Mutating a minibinder against a MoaD/ThiS family protein

This site posed a mixed chemical problem: a binder had to cover aromatic and aliphatic side chains on a β-sheet while also meeting charged groups and exposed loop backbone around them. The target was a MoaD/ThiS family protein from Bacillota, possibly one domain of it, and the binder was an 83-residue minibinder that faced it with two helices. All structures and binding outcomes here were computed, and none was tested by experiment.

Target sequence: MKVKFFALLREITGLKETDAFQGATVRELLESLCAKYGRRLEEWVFAPREAQGPRSLSGNVIILVNGRAIEHLAGLETPLKKTDEVAIFPKLAGG

Starting binder: MARSREEREAIILAYMAKMQMHGLLEMAENGEDEDDYGGELDDIFDVFMSYLEELGNEEAMRFVRRVYRRVRRKMRRIRRRRR

Modelled complex:
Amino acid sequence: MKVKFFALLREITGLKETDAFQGATVRELLESLCAKYGRRLEEWVFAPREAQGPRSLSGNVIILVNGRAIEHLAGLETPLKKTDEVAIFPKLAGG
Amino acid sequence: MARSREEREAIILAYMAKMQMHGLLEMAENGEDEDDYGGELDDIFDVFMSYLEELGNEEAMRFVRRVYRRVRRKMRRIRRRRR
Repeated sequence: MKVKFFALLREITGLKETDAFQGATVRELLESLCAKYGRRLEEWVFAPREAQGPRSLSGNVIILVNGRAIEHLAGLETPLKKTDEVAIFPKLAGG
Repeated sequence: MARSREEREAIILAYMAKMQMHGLLEMAENGEDEDDYGGELDDIFDVFMSYLEELGNEEAMRFVRRVYRRVRRKMRRIRRRRR
């Protein structure tokens, strides 16, 4: 699948886009990305660990799957196909 | 008067594009001049226009295009003032 990065996330990853990562869900894709790019990316995409269980999405990114915000899909559990495009943006301006 | 799902999605995308492009302009105005903000703006514009084109919403496309032109103009003025 294709992952696109924008703005500050391009600085963290060094990439505008990549097809080197996979995941059956958005969560799995983000975990694969964080495994490669480390804490800098992790702090952007996931909330701090405060309880046991899977981490929730931070409030600091916008994630689109084929142009649709994951909040209007199944959130982090949104299923992904190998043909999907995932675009990730940092929230740059207050609301 | 009811909006279709596709129309609501287009409105949301247009708003997100506006927020992203204005956020990038704010970064440029704050003196972060080591990056190519013009190239970043173009890439944001292109991806949102591609999504809006798939939805077929001409009004949202015109809106995003208008925001893009205004932001691009401001960024070019900032760059010229700093060179």

Each design added a mutation to the best design so far and was compared with it. Mutations always refer to the binder.

The first design carried E40D in helix 2, where glutamate had formed a salt bridge with target R10 and a hydrogen bond to the backbone of target A7. Computed binding went up, and D40 was kept. Aspartate retained the salt bridge without the hydrogen bond, while binder E9 stopped packing against target R68. The shorter acid may have held the charge pair with less flexibility to lose, though the contacts showed no obvious gain.

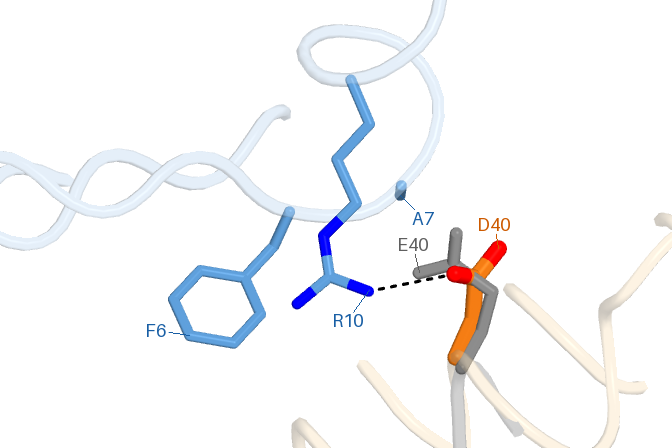
E40D beside target F6, A7 and R10, with the old side chain in gray, the new one in orange and target residues in blue. Only one of the repeated predictions is pictured each time, with dashes for its possible hydrogen bonds; only those that persist from model to model count as bonds in the text.

Q20H replaced a helix 1 glutamine that lay against target F89 and hydrogen-bonded to the backbone of target P90. The design was predicted to bind far more weakly and was dropped. No reliable binding arrangement emerged. A rigid imidazole probably could not reach the backbone as the flexible amide had.

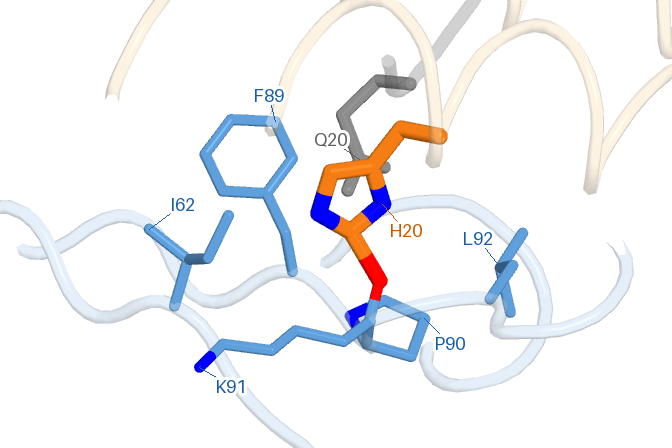
Q20H with target I62, F89, P90, K91 and L92.

G39D put an acid in helix 2, at a glycine with no stable target contact. It was computed to be favorable and joined D40 in the best design so far. D39 made no lasting contact either, although binder E9 regained its packing on target R68. The benefit was presumably indirect, perhaps because replacing glycine steadied the helix.

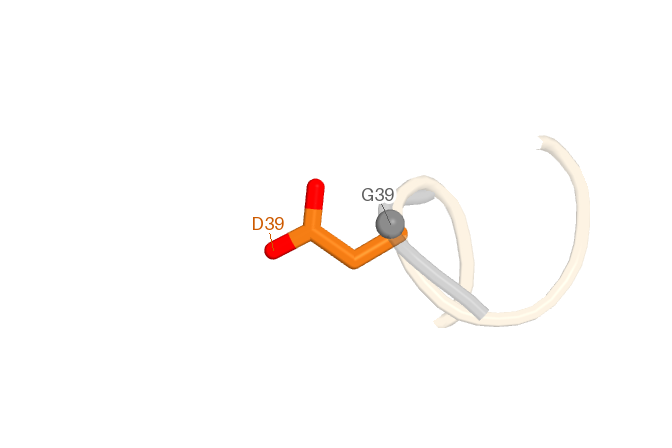
G39D, with no target residue near enough to be drawn.

E26R reversed the charge of a helix 1 residue that rested on target G94 and hydrogen-bonded to its backbone. Computed binding barely moved, so E26 stayed. Arginine still touched G94 and bonded to the backbone of target A93 instead, suggesting that this loop accepted either long polar side chain.

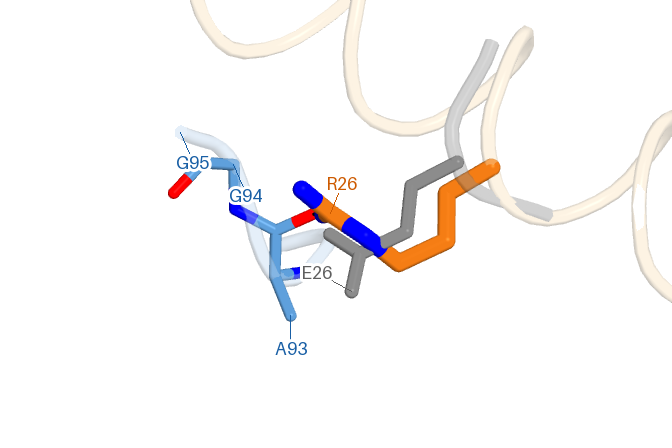
E26R near target A93, G94 and G95.

Q20H was next tried with D39 present, again replacing the glutamine that met target F89 and P90. It was predicted to destabilize the complex severely and was discarded. The model found no dependable docking, so D39 had apparently not eased the need for glutamine.

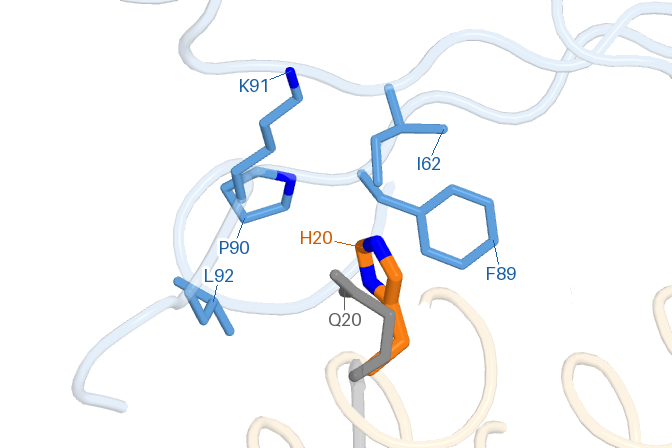
Q20H in the D39 background, with target I62, F89, P90, K91 and L92.

F48W enlarged a helix 2 aromatic that sat against target L64 and F89. Computed binding fell steeply, and F48 remained. The binder could not be placed with confidence. The indole was probably too bulky for a space that a phenyl ring already filled.

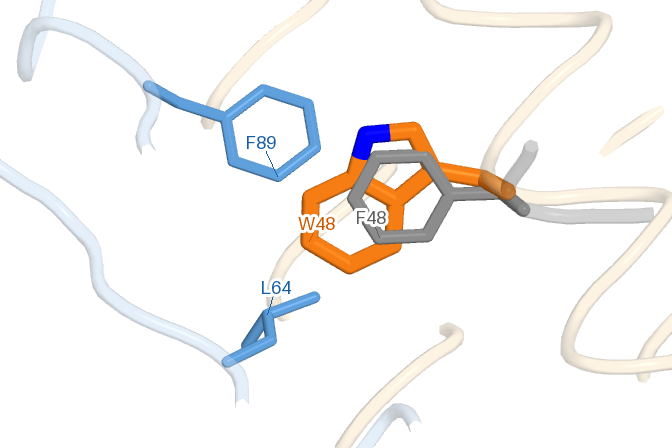
F48W with target L64 and F89.

H22Y changed a helix 1 histidine that had no consistent contact with the target. The mutation was computed to be neutral and was not retained. Tyrosine reached target G94, but a glycine near the end of the chain likely offered little surface to bury.

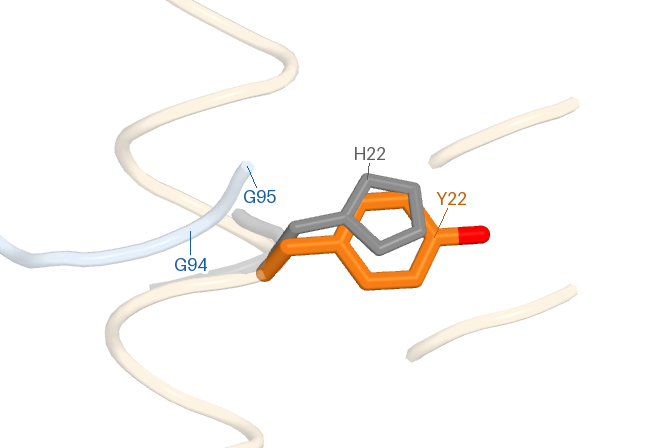
H22Y near target G94 and G95.

I12E placed an acid in helix 1 where isoleucine had leaned on target H72. This design was predicted to bind more tightly and became the best design so far. Glutamate preserved the packing and added a hydrogen bond to H72. Binder E9 also moved its packing from target R68 to H72, and binder Q20 gained contact with target L92. The histidine probably suited a partner that offered both a carbon chain and a polar tip.

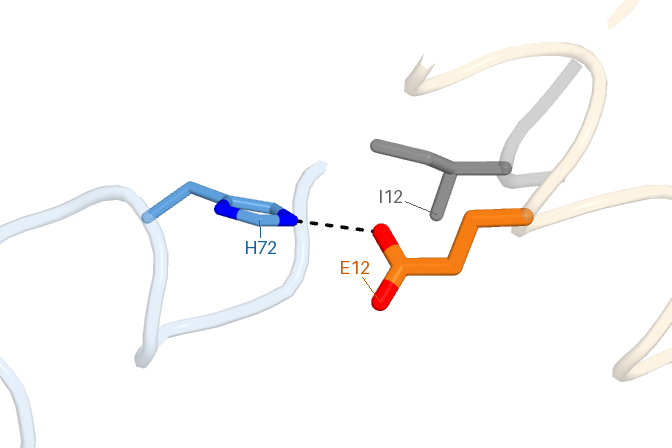
I12E beside target H72.

D43W replaced a helix 2 aspartate that packed against target R10 and formed salt bridges with target R10 and K16. It was computed to be strongly unfavorable and was rejected. Tryptophan lay against target K4 and F6 instead, while packing was lost between binder E12 and target H72 and between binder V47 and target F89. The new nonpolar contact apparently could not repay the missing charge pairs and the disturbance elsewhere.

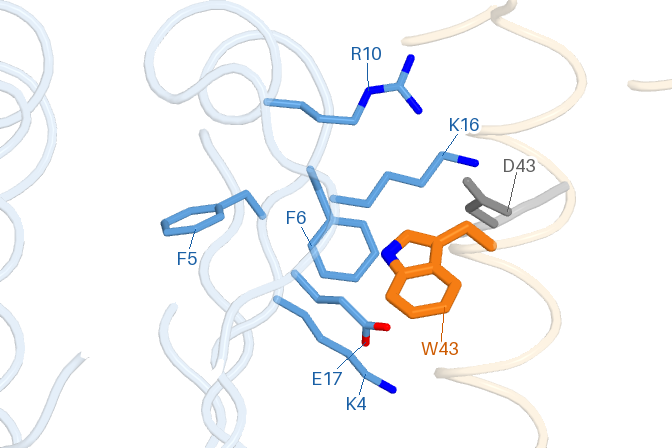
D43W with target K4, F6, R10 and K16.

Q20H was then made with E12 in place, where glutamine touched target L92 as well as F89 and the P90 backbone. Computed binding dropped sharply, and Q20 was retained. Again no credible complex was obtained. The same result across backgrounds pointed to a local need for glutamine's shape and hydrogen bonding.

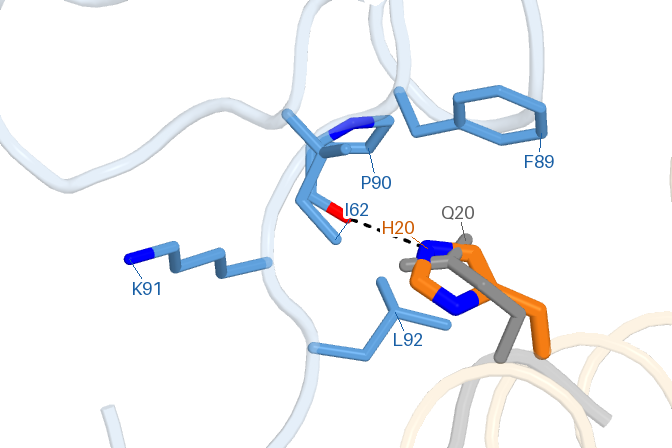
Q20H in the E12 background, with target I62, F89, P90, K91 and L92.

E9Q removed the charge from a helix 1 residue that formed a salt bridge with target R68 and touched target H72. Predicted binding was essentially unchanged, and E9 stayed. Glutamine hydrogen-bonded to the backbone of target G67 instead, which may have offset the lost interactions.

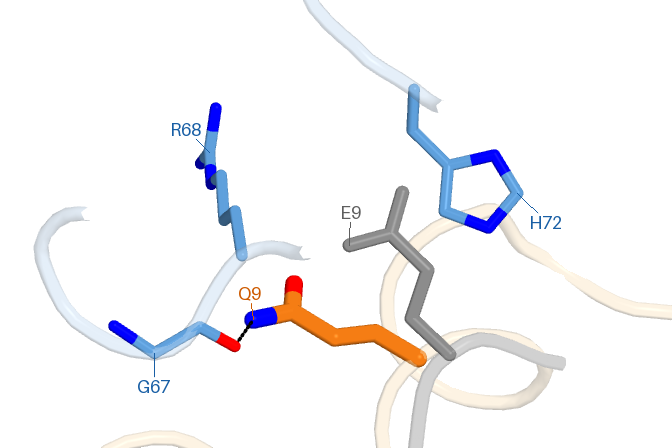
E9Q with target G67, R68 and H72.

Y51L replaced a helix 2 tyrosine that covered target L64 and G67 and hydrogen-bonded to target E85. The design was predicted to bind much more weakly and was set aside. Its position on the target became uncertain. Leucine lacked both the ring and the hydroxyl, so either loss, or both, could have been responsible.

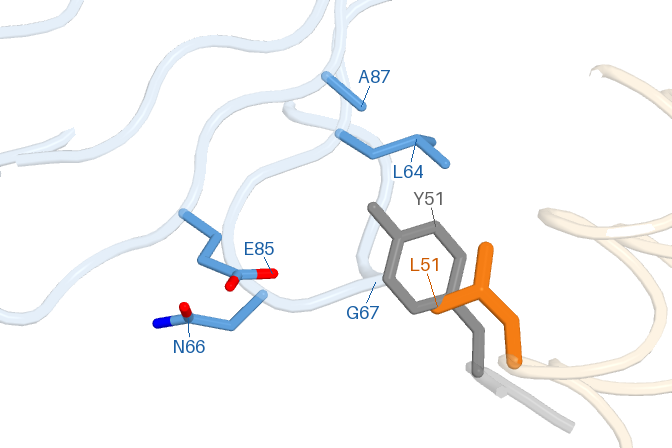
Y51L with target L64, N66, G67, E85 and A87.

V47L lengthened a helix 2 side chain lying against target F6 and F89. Computed binding went down, so V47 was kept. Leucine touched the same rings, but binder Q20 lost its packing on target L92 and binder Y51 picked up target N66. The extra bulk may have nudged the binder into a poorer fit.

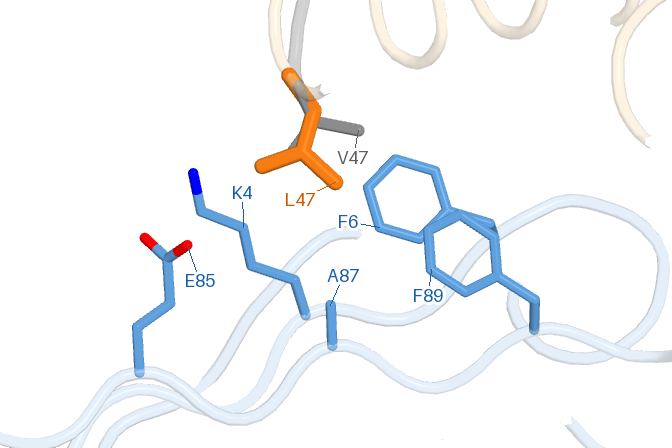
V47L with target K4, F6, E85, A87 and F89.

L13F introduced a ring in helix 1, where leucine only grazed target L64 and G67. It was predicted to destabilize the complex greatly and was not adopted. No trustworthy bound structure resulted. Despite leucine's light contact, there was probably too little room for phenylalanine.

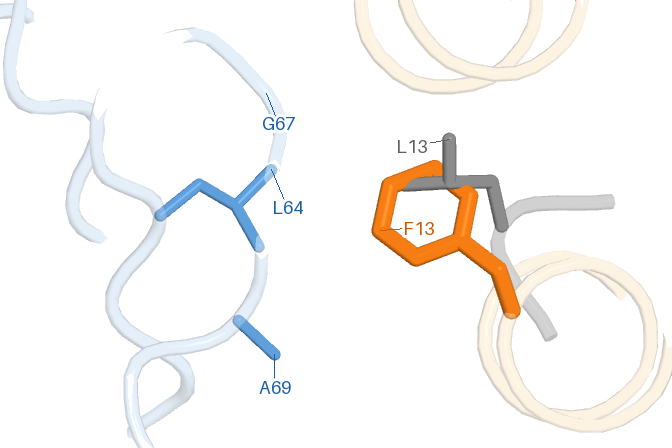
L13F with target L64, G67 and A69.

E26R was revisited in the background containing E12, where E26 only brushed target A93 and G94. Computed binding held roughly level, and the mutation was left out. Arginine lay against G94 and hydrogen-bonded to its backbone, but contacts with this probably mobile tail seemed to count for little.

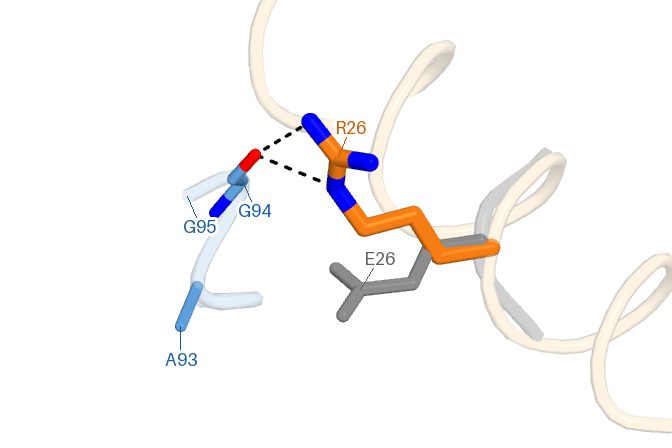
E26R in the E12 background, near target A93, G94 and G95.

I44A trimmed a helix 2 side chain that rested on target F6. The change made little difference to predicted binding, and I44 remained. Alanine scarcely reached F6, which suggested that this contact was dispensable while binder V47 was there to cover the same ring.

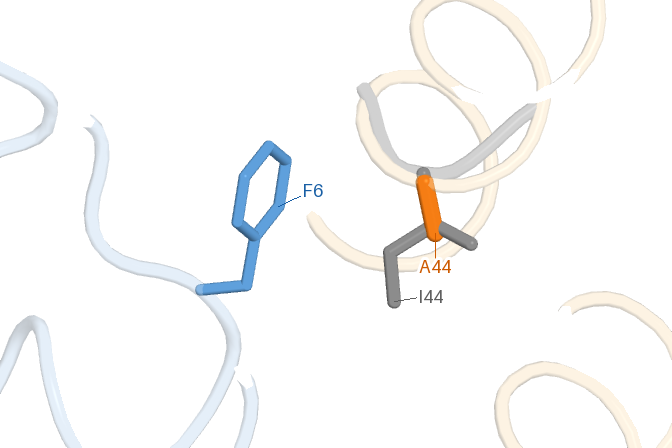
I44A beside target F6.

D40W exchanged the helix 2 aspartate paired with target R10 for a large aromatic. It was computed to be about neutral, so D40 stayed. Tryptophan spread over target A7, L8 and E11. Binder D43 gained contact with target F6, but binder E34 came close to the like-charged target E11. Binder E9, M16 and Q20 lost their packing on target H72, I62 and F89, respectively. The added packing may have roughly balanced these costs and the missing salt bridge.

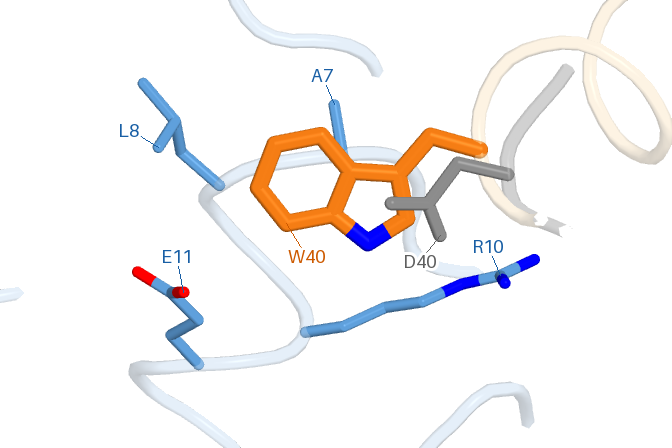
D40W with target A7, L8, R10 and E11.

The best design overall was I12E+G39D+E40D. It was predicted to bind far more tightly than the starting binder, with a confidently modelled interface.

Final binder: MARSREEREAIELAYMAKMQMHGLLEMAENGEDEDDYGDDLDDIFDVFMSYLEELGNEEAMRFVRRVYRRVRRKMRRIRRRRR

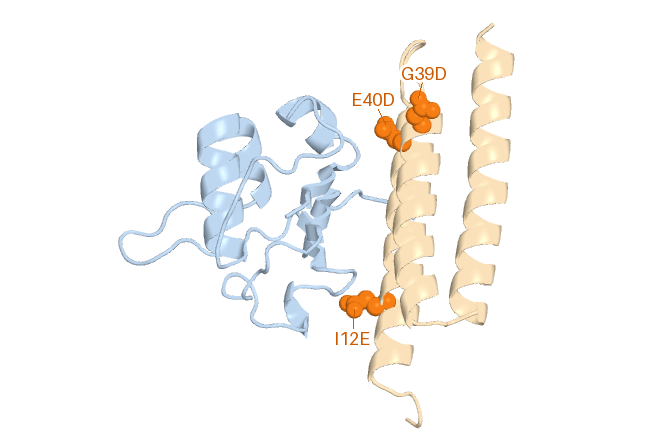
The final complex, with the target in pale blue, the binder in pale orange and the side chains changed by I12E+G39D+E40D as orange spheres.

The predictions favored a closely fitted nonpolar center over target F6, L64 and F89, supplied by binder V47 and F48 with L13 alongside. Enlarging any of these was unfavorable. Binder M16 also covered target I62 and L64, but was never varied. Around that center, the models preferred binder glutamine 20 for the target P90 backbone, tyrosine 51 for target L64 and E85, aspartate 43 for target R10 and K16, and glutamate 12 for target H72. Histidine at 20, leucine at 51 and tryptophan at 43 were substitutions to avoid.

Aspartate was favored over glycine at binder position 39 and over glutamate at 40, although tryptophan did about as well at 40. Binder positions 9, 22, 26 and 44 tolerated the changes tried, and extra contact with the target's glycine tail brought no predicted gain.